Researcher: The target is a bacterial cupin, and the binder is a nanobody.

Target sequence: MSESLHPIATKVVYEDDYVRVWHQQVPAGGRIERHLHEHDYFLVNVAGNGPLDVTFHEGTGGELGDAFTFEPQPGRSVFIPKGHMETAHNRGEEYRAVLVELKKPKDSPRT

Starting nanobody: EVQLLESGGGEVQPGGSLRLSCAASGFIVGDDPVSWYRQAPGKQREWVSVIFPGGDTNYAESVKGRFTISRDNAKNTLYLQMSSLRAEDTAVYYCAKGPKADVGRARFKPDYWGQGTLVTVKP

Where is the site?

Modeller: Mostly on the cupin's strands around Asp53 to Thr55 and Ala67 to Phe70, and the loop carrying Glu63 to Asp66. Numbering is sequential along each chain, with no antibody scheme. All structures and binding effects here come from computation rather than measurement. Each variant is compared with the best design so far, the template.

Researcher: Give me a call on Val103Leu: keep, cut, or indifferent?

Modeller: Keep; predicted binding improves, and this becomes the template. In CDR3, valine lies against the target's Phe70, Glu71, Pro72, Gln73 and Arg76, while leucine retains only Phe70. It may fit that ring better, but the contacts alone don't explain the gain.

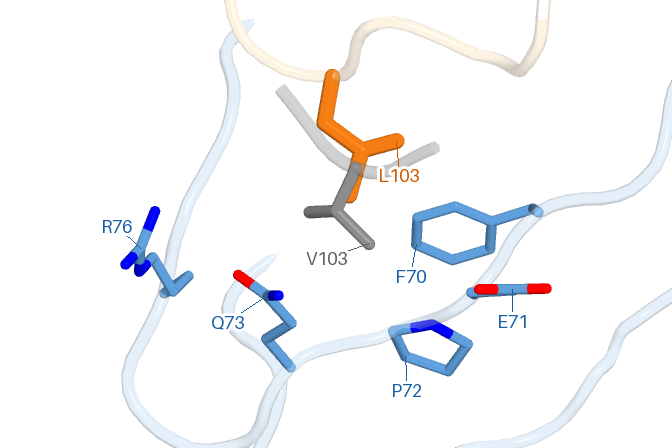
Val103Leu, with the old side chain gray, the new one orange, and target Phe70, Glu71, Pro72, Gln73 and Arg76 blue. These views use one predicted model apiece and draw its polar contacts as dashes; the discussion ignores those that don't recur across predictions.

Researcher: Does the Asn58Ala variant lose affinity for the target?

Modeller: Yes, predicted affinity falls sharply. Asn58 in CDR2 rests on the target's Thr55 and hydrogen-bonds to it. The variant has no reliable pose, plausibly because alanine lacks both the amide and the reach.

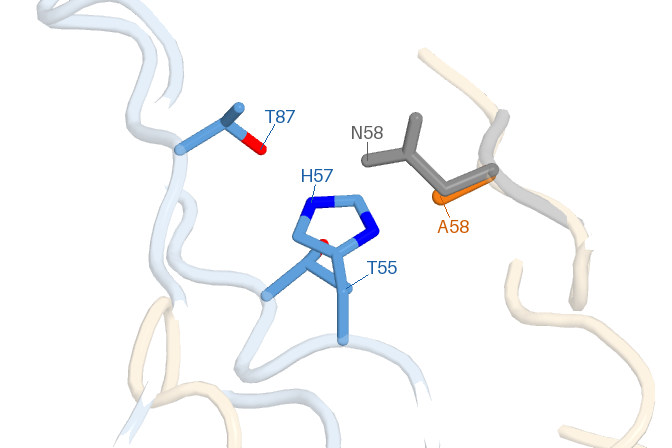
Asn58Ala laid onto the template's pose, beside target Thr55, His57 and Thr87.

Researcher: Tell me if Asp56Ser compromises binding.

Modeller: Yes, predicted binding is badly compromised. Asp56 in CDR2 forms a salt bridge with target Arg31 and a hydrogen bond with His89, despite sitting near the like-charged target Asp53. Serine only grazes Asp53 and His89. The lost bonds seem to outweigh any relief from repulsion.

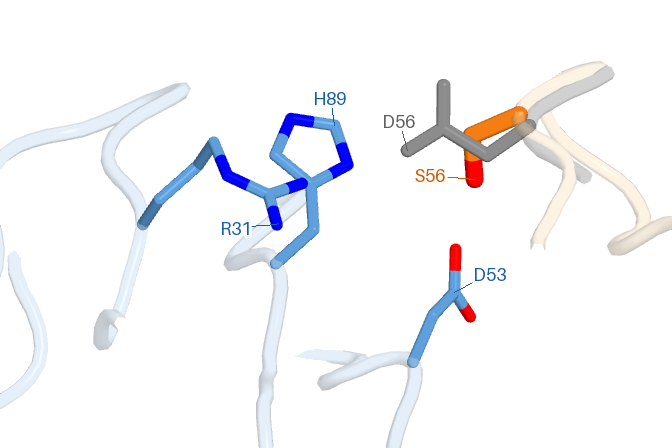
Asp56Ser with target Arg31, Asp53 and His89.

Researcher: Keep, cut, or indifferent on Phe108Arg?

Modeller: Cut; modelled binding worsens. Phe108 in CDR3 nestles against target Leu64 and Phe68. Arginine preserves the backbone hydrogen bond to Leu64 and the Phe68 contact, but loses the Leu64 packing. Binder Ala101 gains target Thr69, while binder Leu103 leaves Phe70. A charged group probably suits this hydrophobic patch poorly.

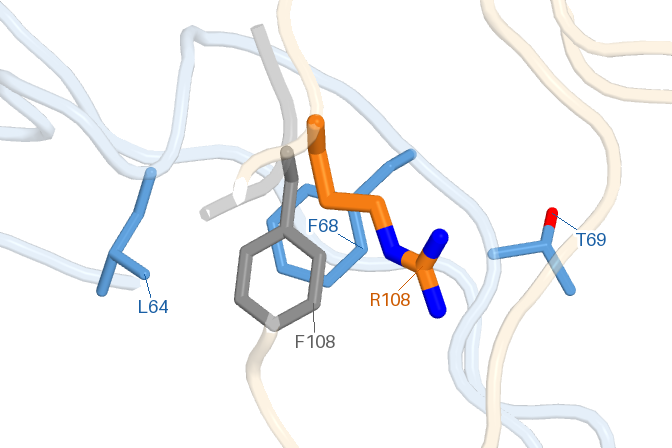
Phe108Arg with target Leu64, Phe68 and Thr69.

Researcher: Does Gly54Gln cost affinity?

Modeller: Yes, the predicted loss is large. Gly54 in CDR2 just brushes target Arg91, and with glutamine the nanobody cannot be placed confidently. The loop may need glycine's backbone freedom, or have little room for a side chain.

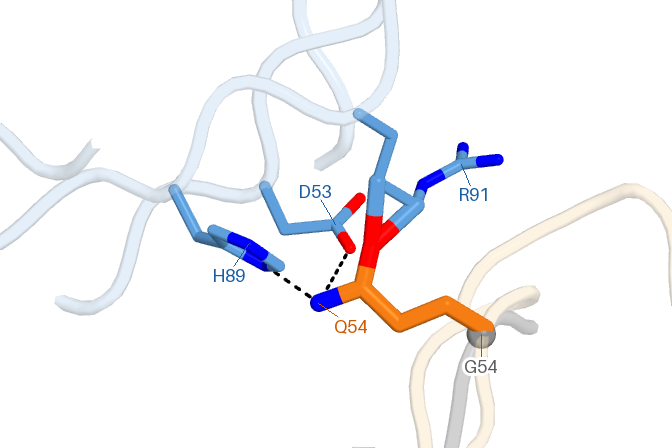
Gly54Gln with target Asp53, His89 and Arg91.

Researcher: Tell me whether Ser35Arg compromises binding.

Modeller: Yes, severely, in the prediction. Ser35 in CDR1 makes only faint contact with target Ala67, and arginine yields no dependable pose. I infer that a long, charged side chain is hard to accommodate there.

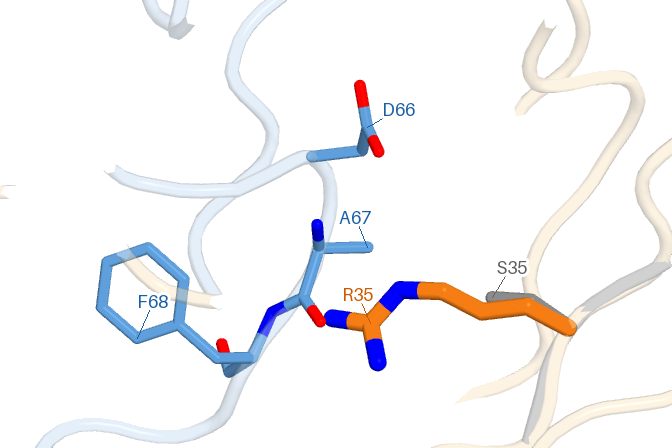
Ser35Arg laid onto the template's pose, beside target Asp66, Ala67 and Phe68.

Researcher: What's your call on Ala101Gly?

Modeller: Cut; computed binding is far worse. Ala101 in CDR3 lightly touches target Phe68 and Thr69, and the glycine variant's placement is uncertain. Such light contact hardly explains the drop; glycine may make the loop too flexible.

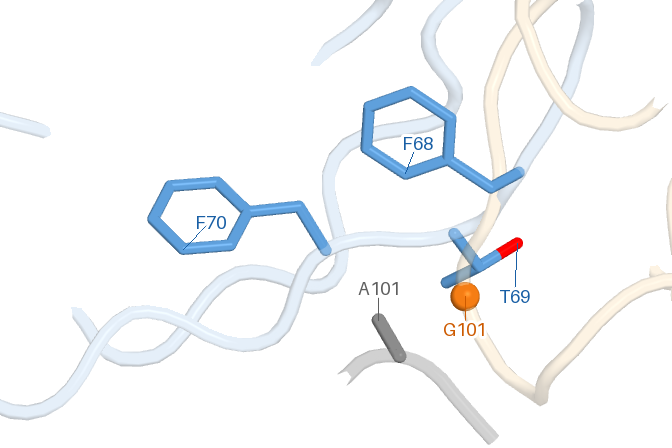
Ala101Gly laid onto the template's pose, beside target Phe68, Thr69 and Phe70.

Researcher: Does the Ala106Leu variant lose affinity?

Modeller: No, it gains predicted affinity and joins Leu103 in the template. Ala106 in CDR3 scarcely reaches target Leu64, Val78 and Phe79, whereas leucine settles against Val78, probably burying more hydrophobic surface. Elsewhere, binder Asp56 now packs against target His89, and binder Lys64 comes near target Arg34, a possible repulsion.

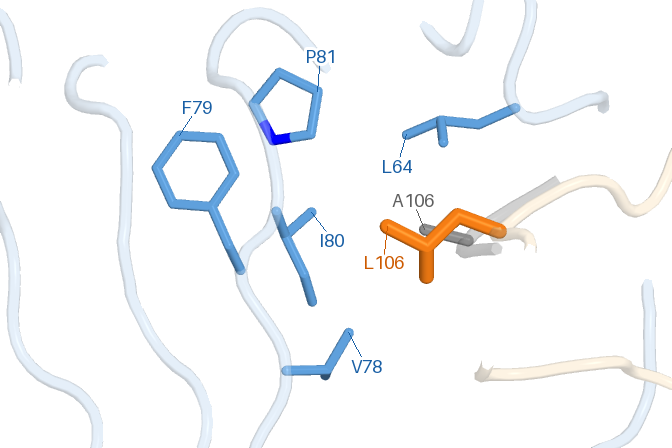
Ala106Leu with target Leu64, Val78, Phe79, Ile80 and Pro81.

Researcher: Is binding compromised by Asp56Pro?

Modeller: Yes, predicted binding is much weaker. Aspartate's salt bridge to target Arg31 goes, as do its hydrogen bond and packing with His89, which proline merely skims. Proline may also strain CDR2, but the similar result with serine points to the missing carboxylate.

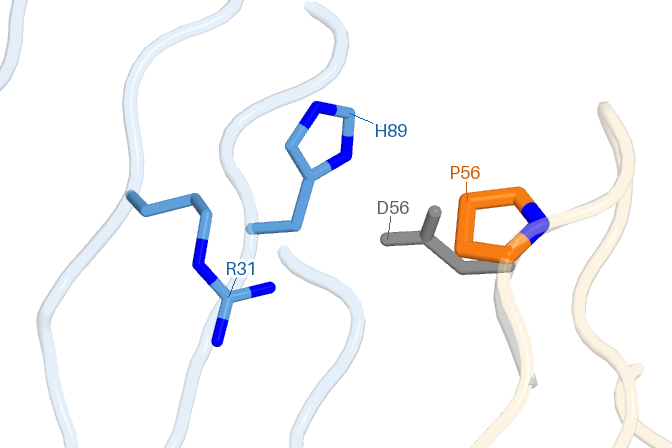
Asp56Pro with target Arg31 and His89.

Researcher: Give me a call on Gly54Phe.

Modeller: Cut; modelled binding worsens greatly. Glycine sits at the edge of contact with target Arg91, and phenylalanine leaves no trustworthy pose. Since polar glutamine behaves similarly, size or backbone shape seems more important than polarity.

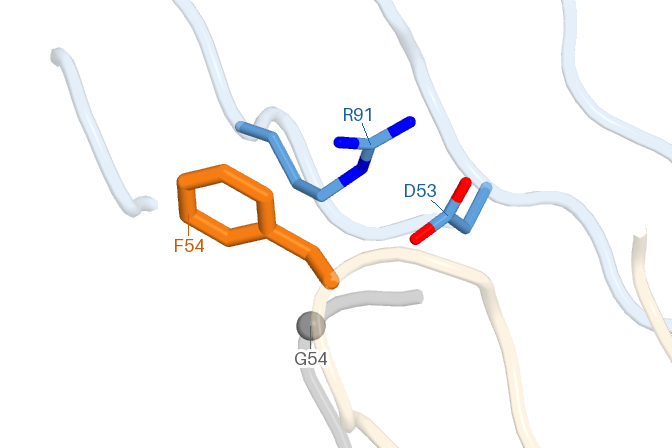
Gly54Phe with target Asp53 and Arg91.

Researcher: Does Phe108Arg lose affinity now that the template carries Leu106?

Modeller: Yes, and this time the predicted loss is large. Arginine still leans on target Leu64, but loses phenylalanine's backbone hydrogen bond to it and the packing against Phe68. Binder Leu106 picks up Leu64, yet binder Asp56 stops packing against target His89, and binder Glu61 loses its backbone hydrogen bond and packing with target Glu58. The disturbance appears to spread beyond CDR3.

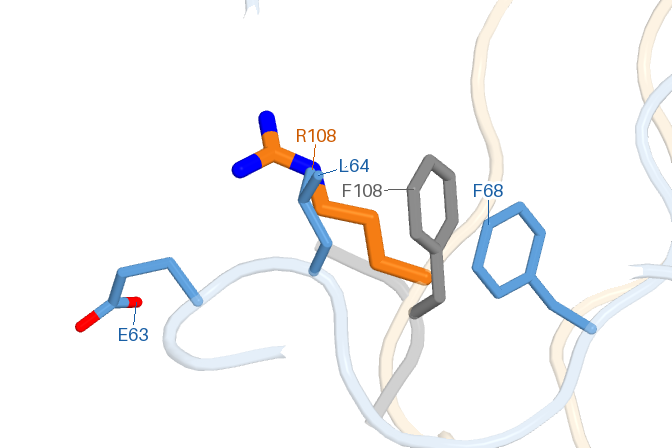
Phe108Arg with target Glu63, Leu64 and Phe68.

Researcher: Tell me if Gly54Leu compromises binding.

Modeller: Yes, computed binding weakens. Where glycine hardly meets target Arg91, leucine packs against it and adds a backbone hydrogen bond. However, packing is lost between binder Asp56 and target His89, and between binder Ala101 and target Phe70. Making room for leucine apparently costs more than its contacts return.

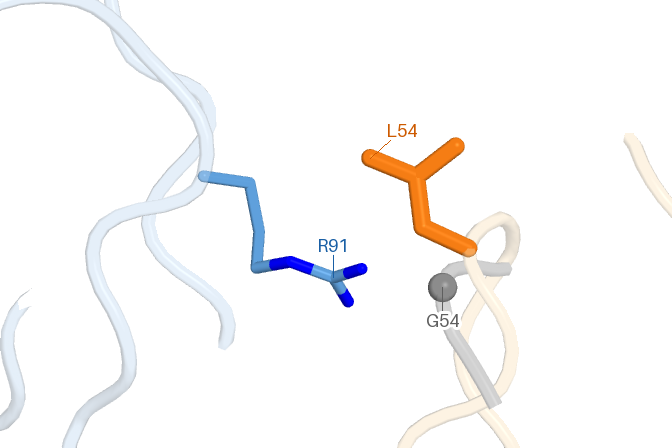
Gly54Leu with target Arg91.

Researcher: Pro53Thr: keep, cut, or indifferent?

Modeller: Cut; predicted binding declines. Pro53 in CDR2 has only glancing contact with target Asp53, Thr69 and Arg91. Threonine hydrogen-bonds to Arg91, and binder Leu103 and Leu106 gain target Gln73 and Ile80, respectively. But binder Pro33, Asp56 and Glu61 lose their respective packing against target Thr69, His89 and Glu58. Proline may hold a loop shape that seats the wider interface.

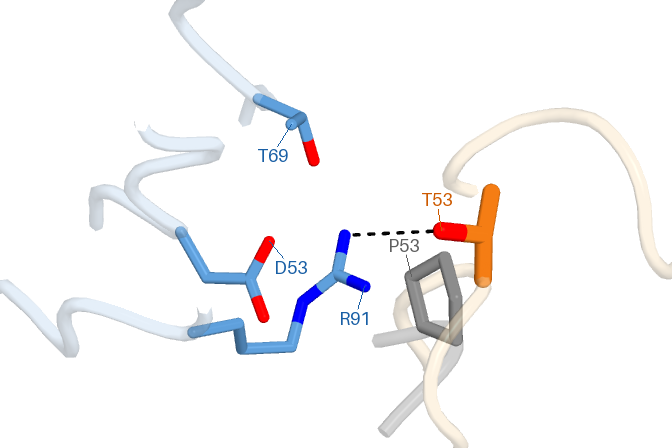
Pro53Thr with target Asp53, Thr69 and Arg91.

Researcher: Does the Phe52Tyr variant lose affinity?

Modeller: Yes, a great deal, by the prediction. Phe52 in CDR2 lies against target Asp53 and Phe68, and tyrosine gives no convincing pose. Only a hydroxyl is added, which suggests a snug space with no good place for that polar group.

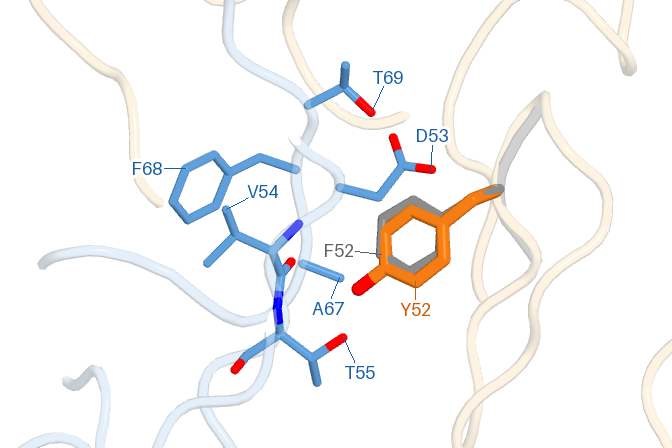
Phe52Tyr laid onto the template's pose, beside target Asp53 to Thr55 and Ala67 to Thr69.

Researcher: Does Phe52Asn compromise binding?

Modeller: Yes, modelled binding drops steeply. Asparagine removes the ring that meets target Asp53 and Phe68, and the pose again becomes uncertain. Taken with tyrosine, this suggests the position needs both phenylalanine's size and its nonpolar character.

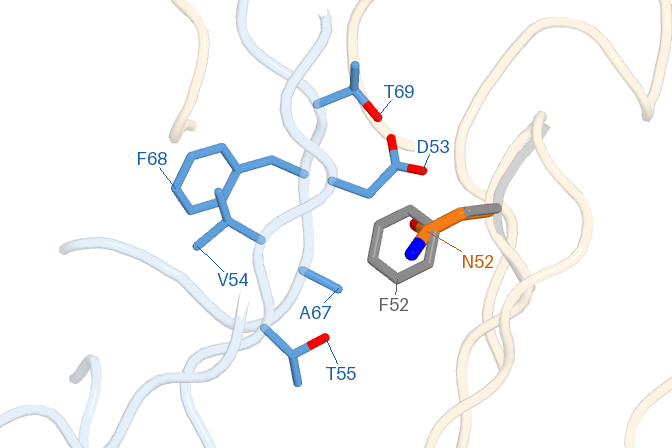
Phe52Asn laid onto the template's pose, beside target Asp53 to Thr55 and Ala67 to Thr69.

Researcher: Your call on Phe108Tyr?

Modeller: Cut; expected binding worsens. Tyrosine keeps the backbone hydrogen bond to target Leu64 and the contact with Phe68, but no longer packs against Leu64. Binder Asp56 also loses its packing with target His89, while binder Lys64 moves away from the like-charged target Arg34. As with arginine, a polar tip seems unwelcome here.

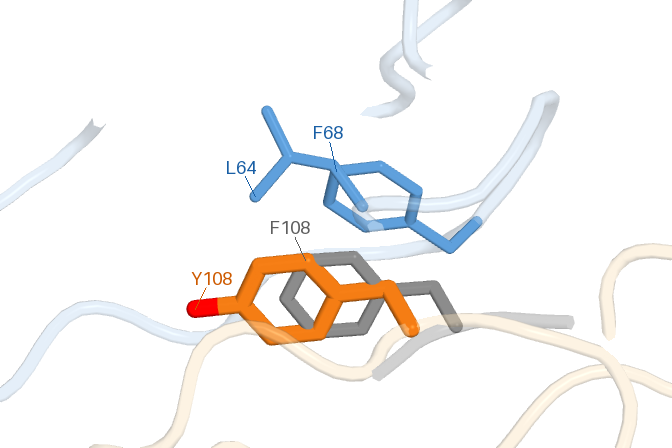
Phe108Tyr with target Leu64 and Phe68.

Researcher: Does the Pro33Val variant lose affinity for the target?

Modeller: No, predicted affinity rises, and the mutation enters the template. Pro33 in CDR1 rests on target Phe68 and Thr69; valine contacts Ala67 and Phe68 instead. Its branched hydrocarbon may better match that nonpolar pair, though releasing proline's backbone constraint could also contribute.

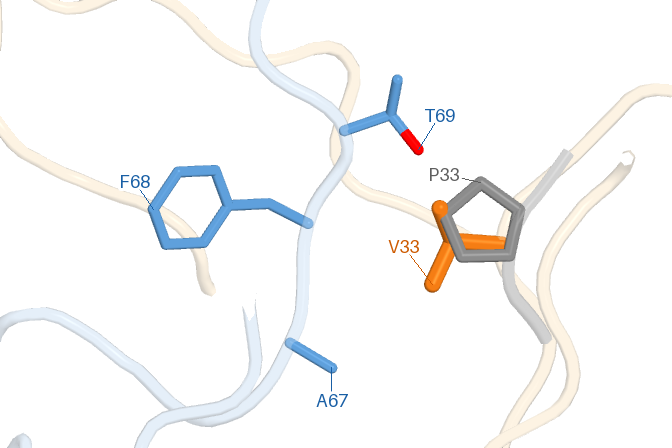
Pro33Val with target Ala67, Phe68 and Thr69.

Researcher: Which design comes out best overall?

Modeller: Pro33Val + Val103Leu + Ala106Leu. It is predicted to bind far better than the start, with a confidently modelled interface.

Final nanobody: EVQLLESGGGEVQPGGSLRLSCAASGFIVGDDVVSWYRQAPGKQREWVSVIFPGGDTNYAESVKGRFTISRDNAKNTLYLQMSSLRAEDTAVYYCAKGPKADLGRLRFKPDYWGQGTLVTVKP

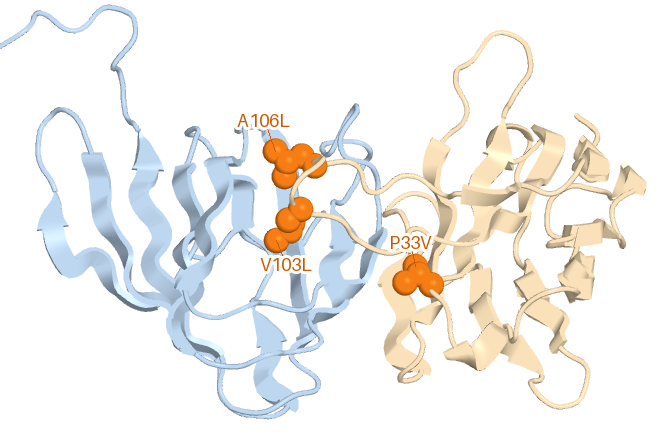
The whole final complex, with the target pale blue, the binder pale orange, and the side chains of Pro33Val + Val103Leu + Ala106Leu as orange spheres.

Researcher: So what does this target want from a binder?

Modeller: The predictions favor a hydrophobic center around the target's Phe68, which meets binder Val33, Phe52, Pro99, Ala101 and Phe108. Phenylalanine is preferred at binder positions 52 and 108, where even tyrosine does worse, and Phe108 also makes a backbone hydrogen bond to target Leu64. Branched nonpolar side chains suit binder positions 33, 103 and 106. In the final model, though, it is Leu103 that covers target Phe70 and Val78, so Leu106's direct role is less clear.

Around that center, they favor matched polar partners: binder Asp56 for target Arg31, and binder Asn58 for target Thr55. Binder Tyr37 hydrogen-bonds to target Asp66, binder Lys109 pairs with target Glu63, and binder Trp47 and Val50 add packing, although no variant tests those positions.

They also favor leaving the binder's Ser35, Pro53, Gly54 and Ala101 alone, probably for reasons of space or loop shape. Avoid bulk at 35 and 54, extra flexibility at 53 and 101, polar groups at 52 and 108, and removing the bonding groups at 56 and 58.